Nanobody design against a sialate O-acetylesterase domain-containing protein

The target is a sialate O-acetylesterase domain-containing protein from Mesangiospermae.

Target sequence: MAARLLGMLPTVIFLLAGQSNMGGRGGATKGPWDGVVPPECAPSPRILRLSPDLHWEEAHEPLHAGIDVHNVLGVGPGMAFAHTLLSSSSTSGVIGLVPCAQGGTPIANWSRGTDLYDRMVTRARAATAATGASLGALLWYQGEADTIRREDAEVYAGRMEAMVRDVRRDLHMPDLLVIQVGIATGQGKFVDLVREAQRKVRLPRLRYVDAKGLPIANDYTHLTTPAQVRLGKMLAKAYLSTL

Starting nanobody, numbered sequentially along the chain: QVQLQESGGGLVQAGGSLTLSCAVSGLTSSVYTMGWFRQAPGKEREFVAAINTIVDRTYYTDSVKGRFTISRDNAKNTVFLQMNSLKPEDTAVYYCAAATDADVPFIEDPENYDYWGQGTQVTVSS

A model of the two together, with the target as the first chain:
């Protein structure tokens, strides 16, 4: 086990992009992270992440350390997602996670040519170049920032469609699976408009996972640690259903 | 700790302009959302404008859109509120505020901001 960790590379890779609920705030709302790591989020030699410096390393919570900067980080959905895949009989290799999320960012800052888009594409290319492994999916949890202004909520669907088409083009992966999380909460009052826009996006190989109804922390925006574990399992189910 | 100090308030005639400044000191690398709030006598503190310091995205309450502009100067750790076409109903004490979370839960809610300046009076005469 320990000797196999040295030199191990991912056999399937996942991009984790979006804002704070993808980056992970479980146990980290209104204070420092409580340090609670559920068994479903424990480190494993079969779960790696791409570091800020573009190297594969053992993953541990907070998974987005050094990536989702300027935030207090906690539990996110990525580790529970990976563990659920490893429990499946269809997954026999090593899971590579590519943290890309940045809290507080509206979808406009993820359009082709922006810094966050460019960072995500750069990290995706580095991840696949080092391993030869393919991307299994882009996991997308974002939209809370687009609930603040009505004009942002109203154009969300078009911006999401454009971002997905551009990512597929730039990575030369026209069939890249995208799993979009429907937001449960917002940073403003236009939550229902963004949620409706998310449900209306129509692209091939796009799946929808609804976060509405998951436990919410005392800031009324961020998922709790148990909610993040449940979300990770829901994302894994969505991915596995496409195999 | 983050410390905030406003300046630039004063008396101005309707239709005039003022620029408010907020000097930010202390642990400035831990501040990710800056906002301006105002409080008129006998009223609750209300949201005016905010800026997300990660991507410099700006937000405004409806009554100030097109008249007020929030901006910042990273080199000087200063946030500005340019106020044009001032009206008597803009009269208030203006407060600078900062949050340590880039994902401020409700950007218009003053309870979600961790640090506050002492305020600067703006008075717009008719």
């Amino acid at each position: 086990m320990a000797a196999r960790l040295l030199g191990m590379l991912p056999t399937v890779i996942f991009l984790l992009a979006g804002q704070s609920n993808m980056g992970g705030r479980g146990g980290a709302t209104k204070g420092p992270w409580d340090g609670v790591v559920p068994p479903e989020c424990a480190p494993s030699p079969r779960i790696l992440r791409l570091s800020p410096d573009l190297h594969w390393e053992e993953a541990h919570e907070p998974l987005h350390a050094g990536i989702d900067v300027h935030n207090v980080l906690g539990v996110g959905p990525g580790m529970a997602f990976a563990h659920t895949l490893l429990s499946s009989s269809s997954t026999s290799g090593v899971i590579g996670l590519v943290p890309c999320a940045q809290g507080g960012t509206p979808i406009a800052n993820w359009s082709r040519g922006t810094d966050l888009y460019d960072r995500m594409v750069t990290r995706a290319r580095a991840a696949t170049a080092a391993t030869g492994a393919s991307l299994g999916a882009l996991l997308w949890y974002q939209g809370e920032a687009d609930t603040i202004r009505r004009e942002d909520a109203e154009v969300y669907a078009g911006r999401m469609e454009a971002m997905v088409r551009d990512v597929r083009r730039d990575l030369h992966m026209p069939d890249l699976l995208v799993i979009q999380v429907g937001i449960a909460t917002g940073q403003g009052k236009f939550v229902d408009l963004v949620r409706e826009a998310q449900r209306k996006v129509r692209l091939p190989r796009l799946r929808y996972v609804d976060a509405k109804g998951l436990p919410i922390a005392n800031d009324y925006t961020h998922l709790t640690t148990p909610a993040q574990v449940r979300l990770g399992k829901m994302l894994a189910k969505a991915y596995l259903s496409t195999l | 700790q983050v410390q905030l100090q406003e300046s630039g308030g004063g008396l101005v005639q309707a239709g005039g302009s003022l620029t408010l400044s907020c000097a930010v000191s202390g642990l400035t690398s831990s501040v990710y959302t800056m906002g301006w709030f105002r409080q008129a006598p006998g009223k609750e503190r209300e949201f005016v404008a905010a800026i997300n310091t990660i991507v410099d995205r700006t937000y405004y309450t409806d009554s100030v859109k097109g008249r007020f502009t929030i901006s910042r100067d990273n080199a000087k750790n200063t946030v500005f509120l340019q106020m044009n076409s001032l009206k008597p109903e803009d009269t208030a004490v203006y407060y600078c505020a900062a949050a340590t979370d880039a994902d401020v839960p409700f950007i218009e809610d003053p309870e979600n901001y961790d640090y506050w300046g002492q305020g600067t009076q703006v008075t717009v005469s008719s």

All structures and binding effects described here are computed, and none has been measured.

Round 1. Ile107Gly removes a CDR3 side chain that packs against target Ile148. Predicted affinity is lower than for the starting design, which remains the template. Gly107 makes no lasting contact, and binder Asp103 trades its hydrogen bond to target Ser20 for a salt bridge with Arg25. The likely cost is the lost hydrophobic packing, perhaps compounded by a more flexible loop.

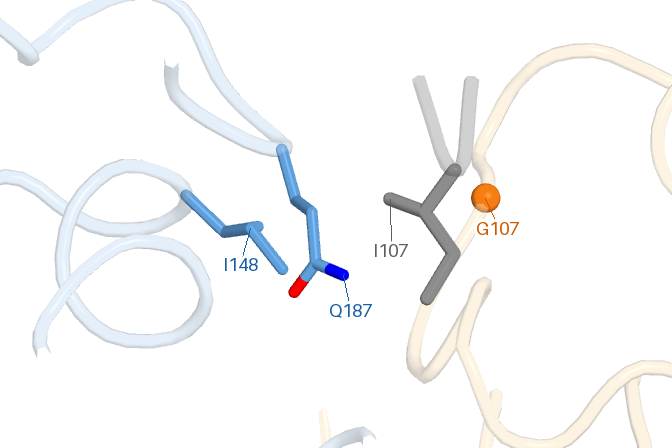
Ile107Gly near target Ile148 and Gln187, with the old side chain in gray, the new one in orange and target residues in blue. The close-ups each come from a single predicted structure, whose polar contacts are dashed; the text follows the consensus of the predictions, so the two can differ.

Round 2. Tyr32Phe in CDR1 is paired with Tyr59Arg in CDR2. Tyr32 rests against target His70 and hydrogen bonds to its backbone, while Tyr59 packs against target Ile148 and Arg149. The pair is predicted to be severely damaging, and the model cannot place the nanobody reliably. Phenylalanine lacks the hydrogen-bonding hydroxyl, and arginine would bring positive charge close to target Arg149. Either change could be responsible.

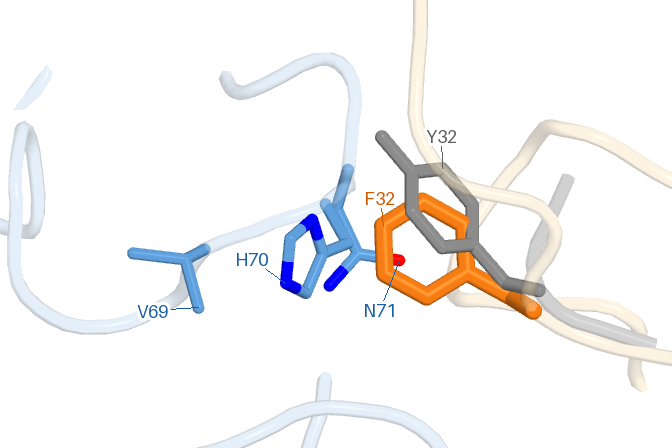
Tyr32Phe, laid onto the template's pose, beside target Val69, His70 and Asn71.

Round 3. Tyr59Trp, on its own, enlarges the ring that lies against target Ile148 and Arg149. The variant underperforms badly in silico and has no dependable binding orientation. Aromatic character is evidently not sufficient here. The larger indole may fit poorly in the space that tyrosine occupies.

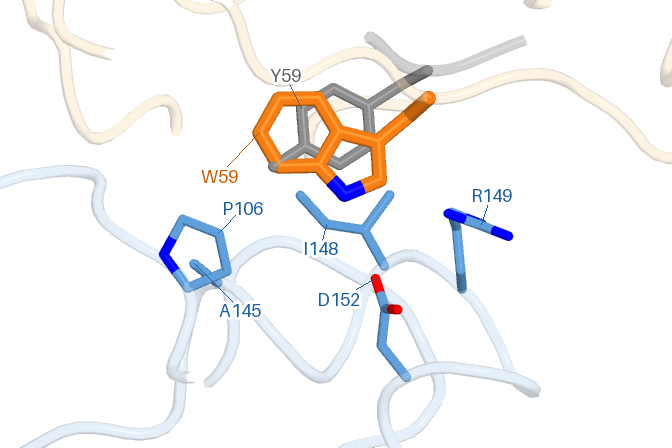
Tyr59Trp with target Pro106, Ala145, Ile148, Arg149 and Asp152.

Round 4. Ile54Ser puts a small polar residue where CDR2 packs against target His70 and Gln102. The mutation is predicted to be tolerated, with about the same outcome as the template, and is not carried forward. Ser54 has no persistent target contact, and binder Asn52 loses its hydrogen bond to the backbone of target Gly104. Meanwhile, binder Asp103 gains a salt bridge with target Arg25. The isoleucine's packing seems to contribute little, or these adjustments offset its loss.

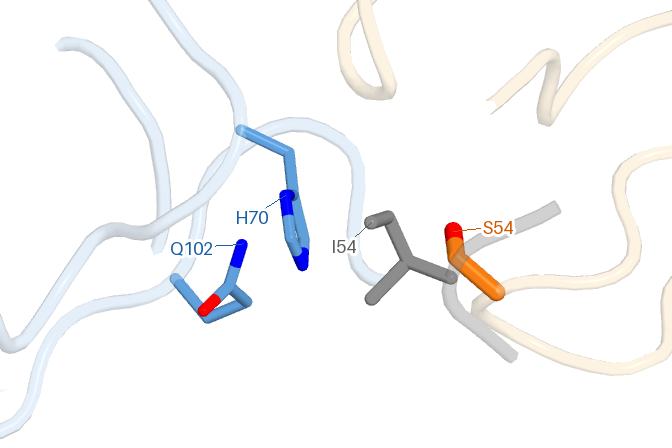
Ile54Ser beside target His70 and Gln102.

Round 5. Ala102Val and Asp103Asn alter neighboring CDR3 residues. The backbone of Ala102 hydrogen bonds to target Asn71. Asp103 hydrogen bonds to target Ser20, His222 and the Gly104 backbone, and also lies against Gly103 and Gln187. Together the mutations are predicted to destabilize the complex, and the pose becomes uncertain. Asparagine removes the charge from a well-connected polar position, while valine adds branching next door. Their effects cannot be separated.

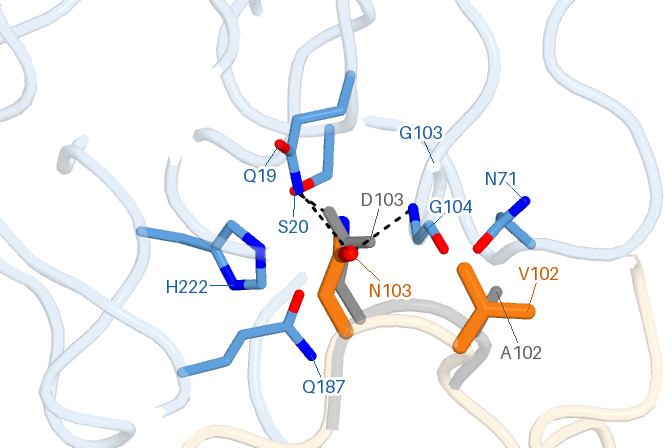
Ala102Val and Asp103Asn among target Ser20, Asn71, Gly103, Gly104, Gln187 and His222.

Round 6. Arg57Val replaces a CDR2 arginine that packs against target Pro106 and forms a salt bridge with Asp152, while sitting near the like charges of Arg149 and Arg159. The variant outperforms the starting design in silico and becomes the template. Val57 keeps the proline contact without carrying a charge, so relief from repulsion probably outweighs the lost salt bridge. Elsewhere, binder Asp103 pairs with target Arg25 and gives up its hydrogen bond to Ser20. That exchange also occurs in round 1, so it is unlikely to explain the gain by itself.

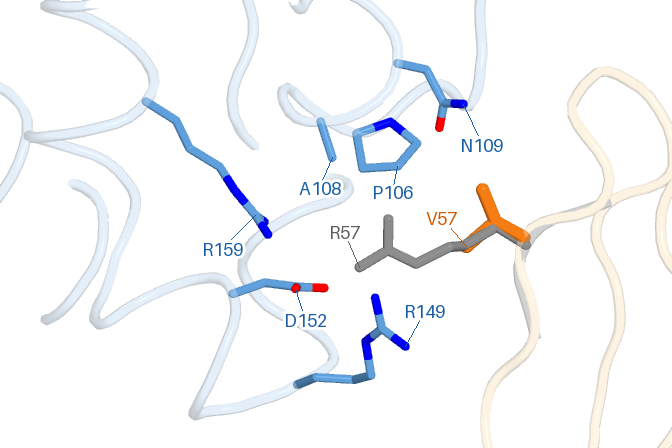
Arg57Val with target Pro106, Arg149, Asp152 and Arg159.

Round 7. Tyr59Phe removes the hydroxyl from the ring against target Ile148 and Arg149, and Phe106Gly removes a CDR3 ring that now packs against target Tyr220. Predicted affinity is much lower, with no trustworthy pose, so the Val57 template stays. Losing the whole side chain at binder position 106 could be enough to cause this. The round therefore does not establish whether the Tyr59 hydroxyl matters.

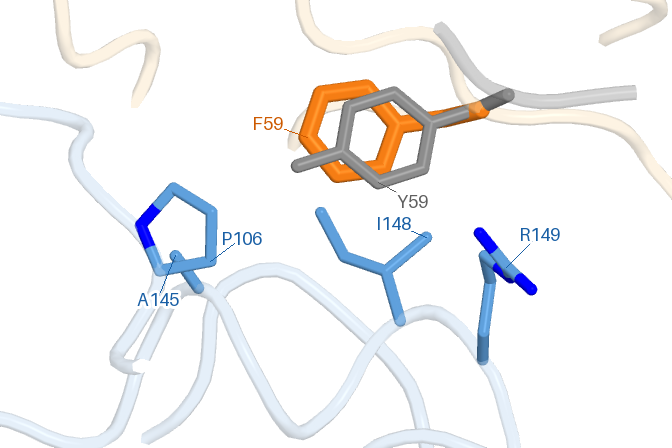
Tyr59Phe with target Pro106, Ala145, Ile148 and Arg149.

Round 8. Tyr59Ser keeps a hydroxyl but removes the ring that contacts target Ile148 and Arg149. This is predicted to destabilize the complex greatly, and the model settles on no clear arrangement. Serine is probably too short to cover either target side chain or to put its hydroxyl where tyrosine does.

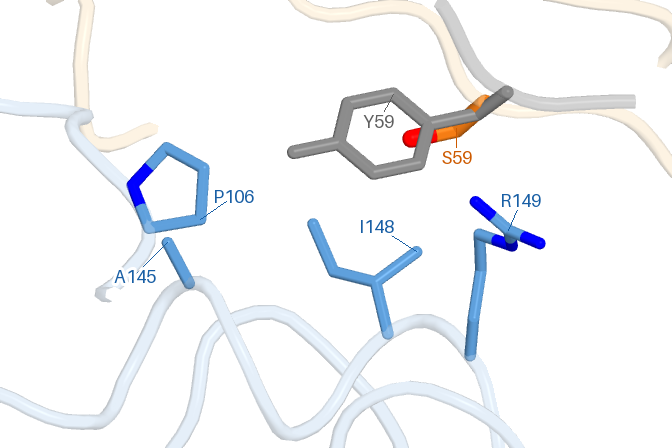
Tyr59Ser near target Pro106, Ala145, Ile148 and Arg149.

Round 9. Tyr59Met offers a flexible hydrophobic chain in place of the ring on target Ile148 and Arg149. It underperforms the template by a wide margin in silico, again without a reliable pose. Taken with the tryptophan and serine results, this suggests that the site depends on tyrosine's particular shape and chemistry more than on general hydrophobicity.

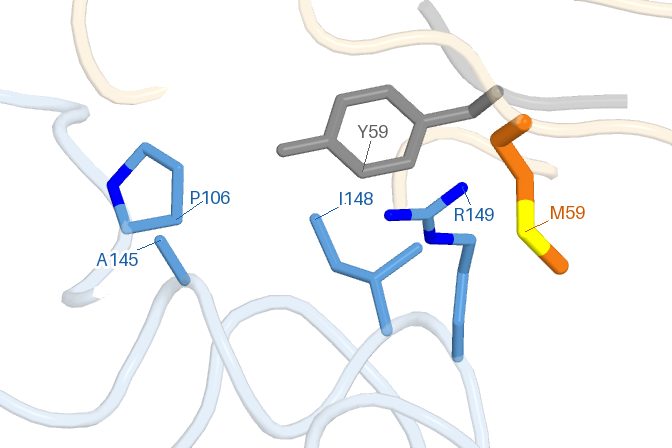
Tyr59Met beside target Pro106, Ala145, Ile148 and Arg149.

Round 10. Tyr59His is combined with Ala102Met. Tyr59 packs against target Ile148 and Arg149, whereas Ala102 only grazes target Asn71, Gly103, Gly104 and Gln187 in this template. The combination is predicted to be highly damaging, and the nanobody's placement is unresolved. Histidine's smaller, more polar ring may be a poor substitute, and methionine may crowd the CDR3 site. Since changes to Tyr59 alone do comparable harm, little can be concluded about Met102.

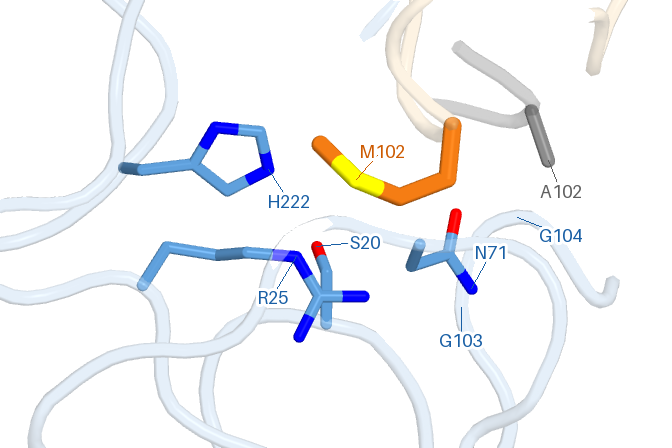
Ala102Met among target Ser20, Arg25, Asn71, Gly103, Gly104 and His222.

Round 11. Pro105Arg replaces the CDR3 proline that packs against target Asp219. Predicted affinity falls steeply, and no convincing pose emerges. Although an arginine near an aspartate might form a salt bridge, proline also restricts the backbone. The mutation may loosen the loop that presents binder Asp103 and Phe106, or the long side chain may simply not fit.

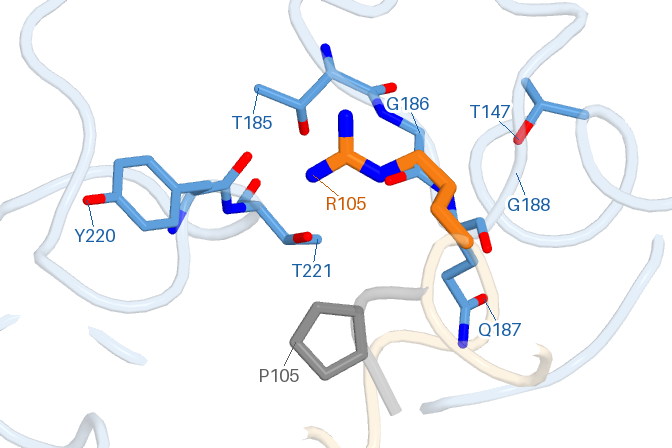
Pro105Arg, laid onto the template's pose, near target Gly186, Gln187, Gly188, Tyr220 and Thr221.

Round 12. Asp103Thr changes the CDR3 residue that forms a salt bridge with target Arg25, hydrogen bonds to the Gly104 backbone and packs against Ser20 and Gly103. The mutation is predicted to destabilize the complex severely. Thr103 makes only glancing contact with target Thr221 and His222, and the aspartate's interactions are gone. This single change points to Asp103 as an anchor, probably because a carboxylate can both pair with arginine and accept hydrogen bonds from nearby donors.

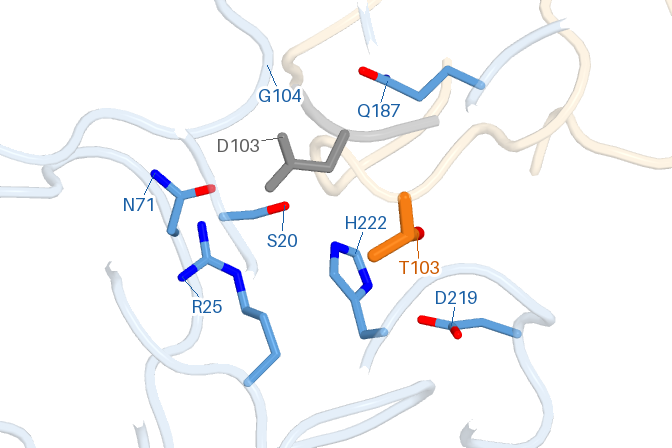
Asp103Thr with target Ser20, Arg25, Asn71, Gly104, Gln187 and His222.

Round 13. Ala102Glu accompanies Asp103Thr, moving the negative charge one position along CDR3. In the template, Ala102 sits loosely by target Asn71, Gly103, Gly104 and Gln187, and Asp103 engages target Arg25, Ser20, Gly103 and Gly104. The variant underperforms heavily in silico. Glu102 does form a salt bridge with target Arg25 and a hydrogen bond to His222, while Thr103 packs against target Thr221 and His222. However, binder Val104 loses its backbone hydrogen bond to target Gln187, and binder Ile107 leaves target Ile148. Despite further new hydrogen bonds from binder Tyr32 and Pro105, the relocated acid does not compensate, perhaps because the loop must shift to use it.

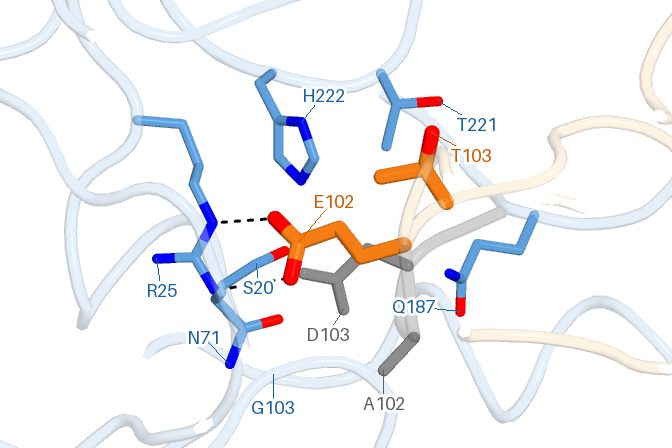
Ala102Glu and Asp103Thr among target Ser20, Arg25, Gln187, Thr221 and His222.

Round 14. Tyr59Asp puts a short acid where the ring lies against target Ile148 and Arg149. Predicted affinity is far lower, and the model finds no well-defined complex. Any attraction to Arg149 apparently fails to replace the ring's packing. As with the other single substitutions here, the loss of tyrosine's fit is the simplest explanation.

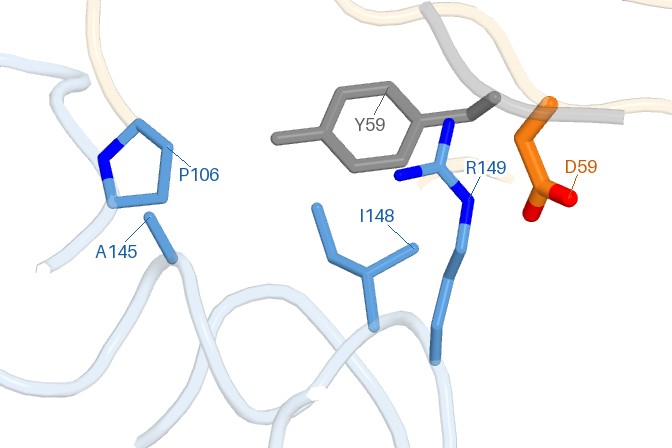
Tyr59Asp near target Pro106, Ala145, Ile148 and Arg149.

Round 15. Val55Ile adds a carbon to a CDR2 side chain that packs against target Thr105 and Asn109. The mutation is predicted to be damaging, and valine is retained. Ile55 touches the same residues, so the contacts do not explain the decline. The extra bulk may be awkward against this polar patch.

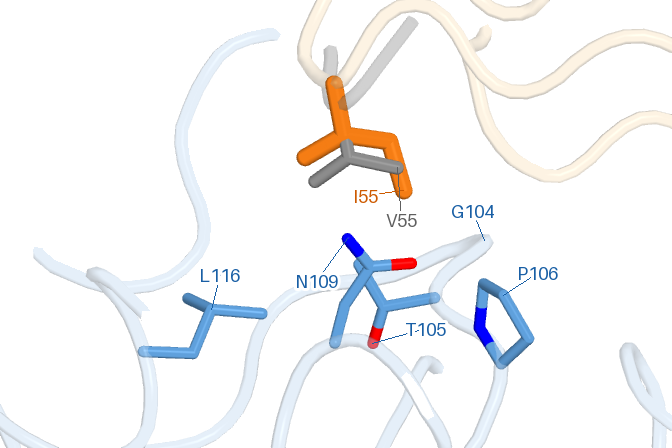
Val55Ile with target Gly104, Thr105, Pro106, Asn109 and Leu116.

Round 16. Asp101Glu and Val104Ile each lengthen a CDR3 side chain. Asp101 has no stable target contact, and Val104 hydrogen bonds through its backbone to target Gln187. The pair is predicted to be advantageous and becomes the template. Glu101 packs against target Asn71 and Val72 and hydrogen bonds to the Val72 backbone, while Ile104 preserves the bond to Gln187. Binder Ala102 gains a backbone hydrogen bond with target His70, and binder Asp103 regains its bond to target Ser20. Glutamate's longer reach is a plausible cause, but neither mutation is tested alone.

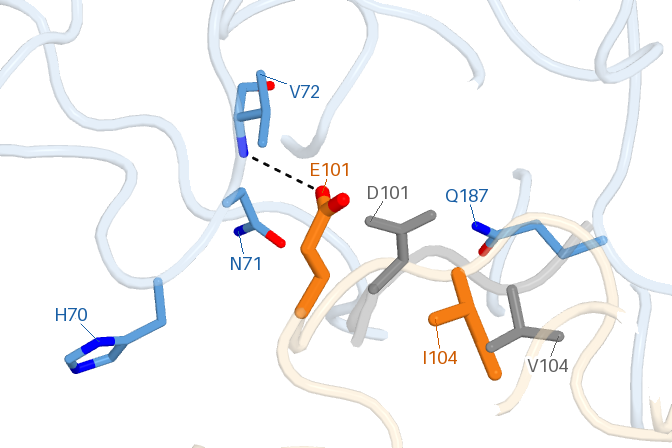
Asp101Glu and Val104Ile with target His70, Asn71, Val72 and Gln187.

The best design carries Arg57Val, Asp101Glu and Val104Ile. It greatly outperforms the starting nanobody in silico, and its interface is modelled with confidence.

Final sequence: QVQLQESGGGLVQAGGSLTLSCAVSGLTSSVYTMGWFRQAPGKEREFVAAINTIVDVTYYTDSVKGRFTISRDNAKNTVFLQMNSLKPEDTAVYYCAAATEADIPFIEDPENYDYWGQGTQVTVSS

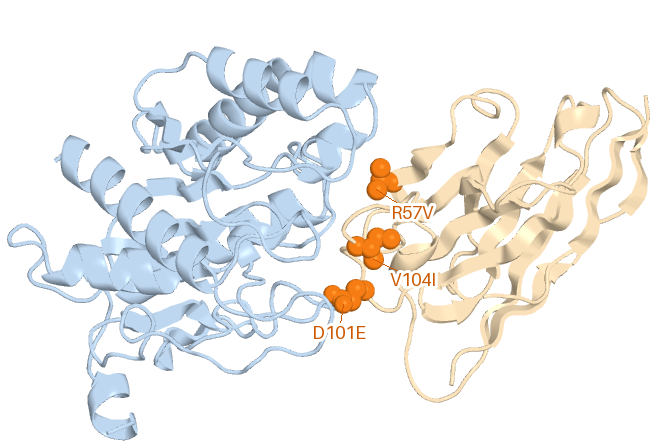
The final complex, with the target in pale blue, the binder in pale orange and the side chains that differ from the start as orange spheres.

For this target, the predictions favor a CDR3 anchored by aspartate at binder position 103, where it meets target Ser20, Arg25, Gly104, Gln187 and His222. They support keeping binder Pro105 against target Asp219 and a hydrophobic side chain at 107 against target Ile148. The best design also places Glu101 by target Asn71 and Val72, alongside a small Ala102, Ile104, and Phe106 against target Tyr220. Support for those residues, and for Tyr32 against target His70, comes only from contacts and paired mutations.

In CDR2, the predictions favor tyrosine at binder position 59 against target Ile148 and Arg149, a compact uncharged residue at 57 against target Pro106, and valine at 55. Position 54 tolerates serine. They argue against replacing Tyr59, removing or relocating the Asp103 charge, substituting arginine for Pro105, enlarging Val55, or placing positive charge near target Arg149 and Arg159.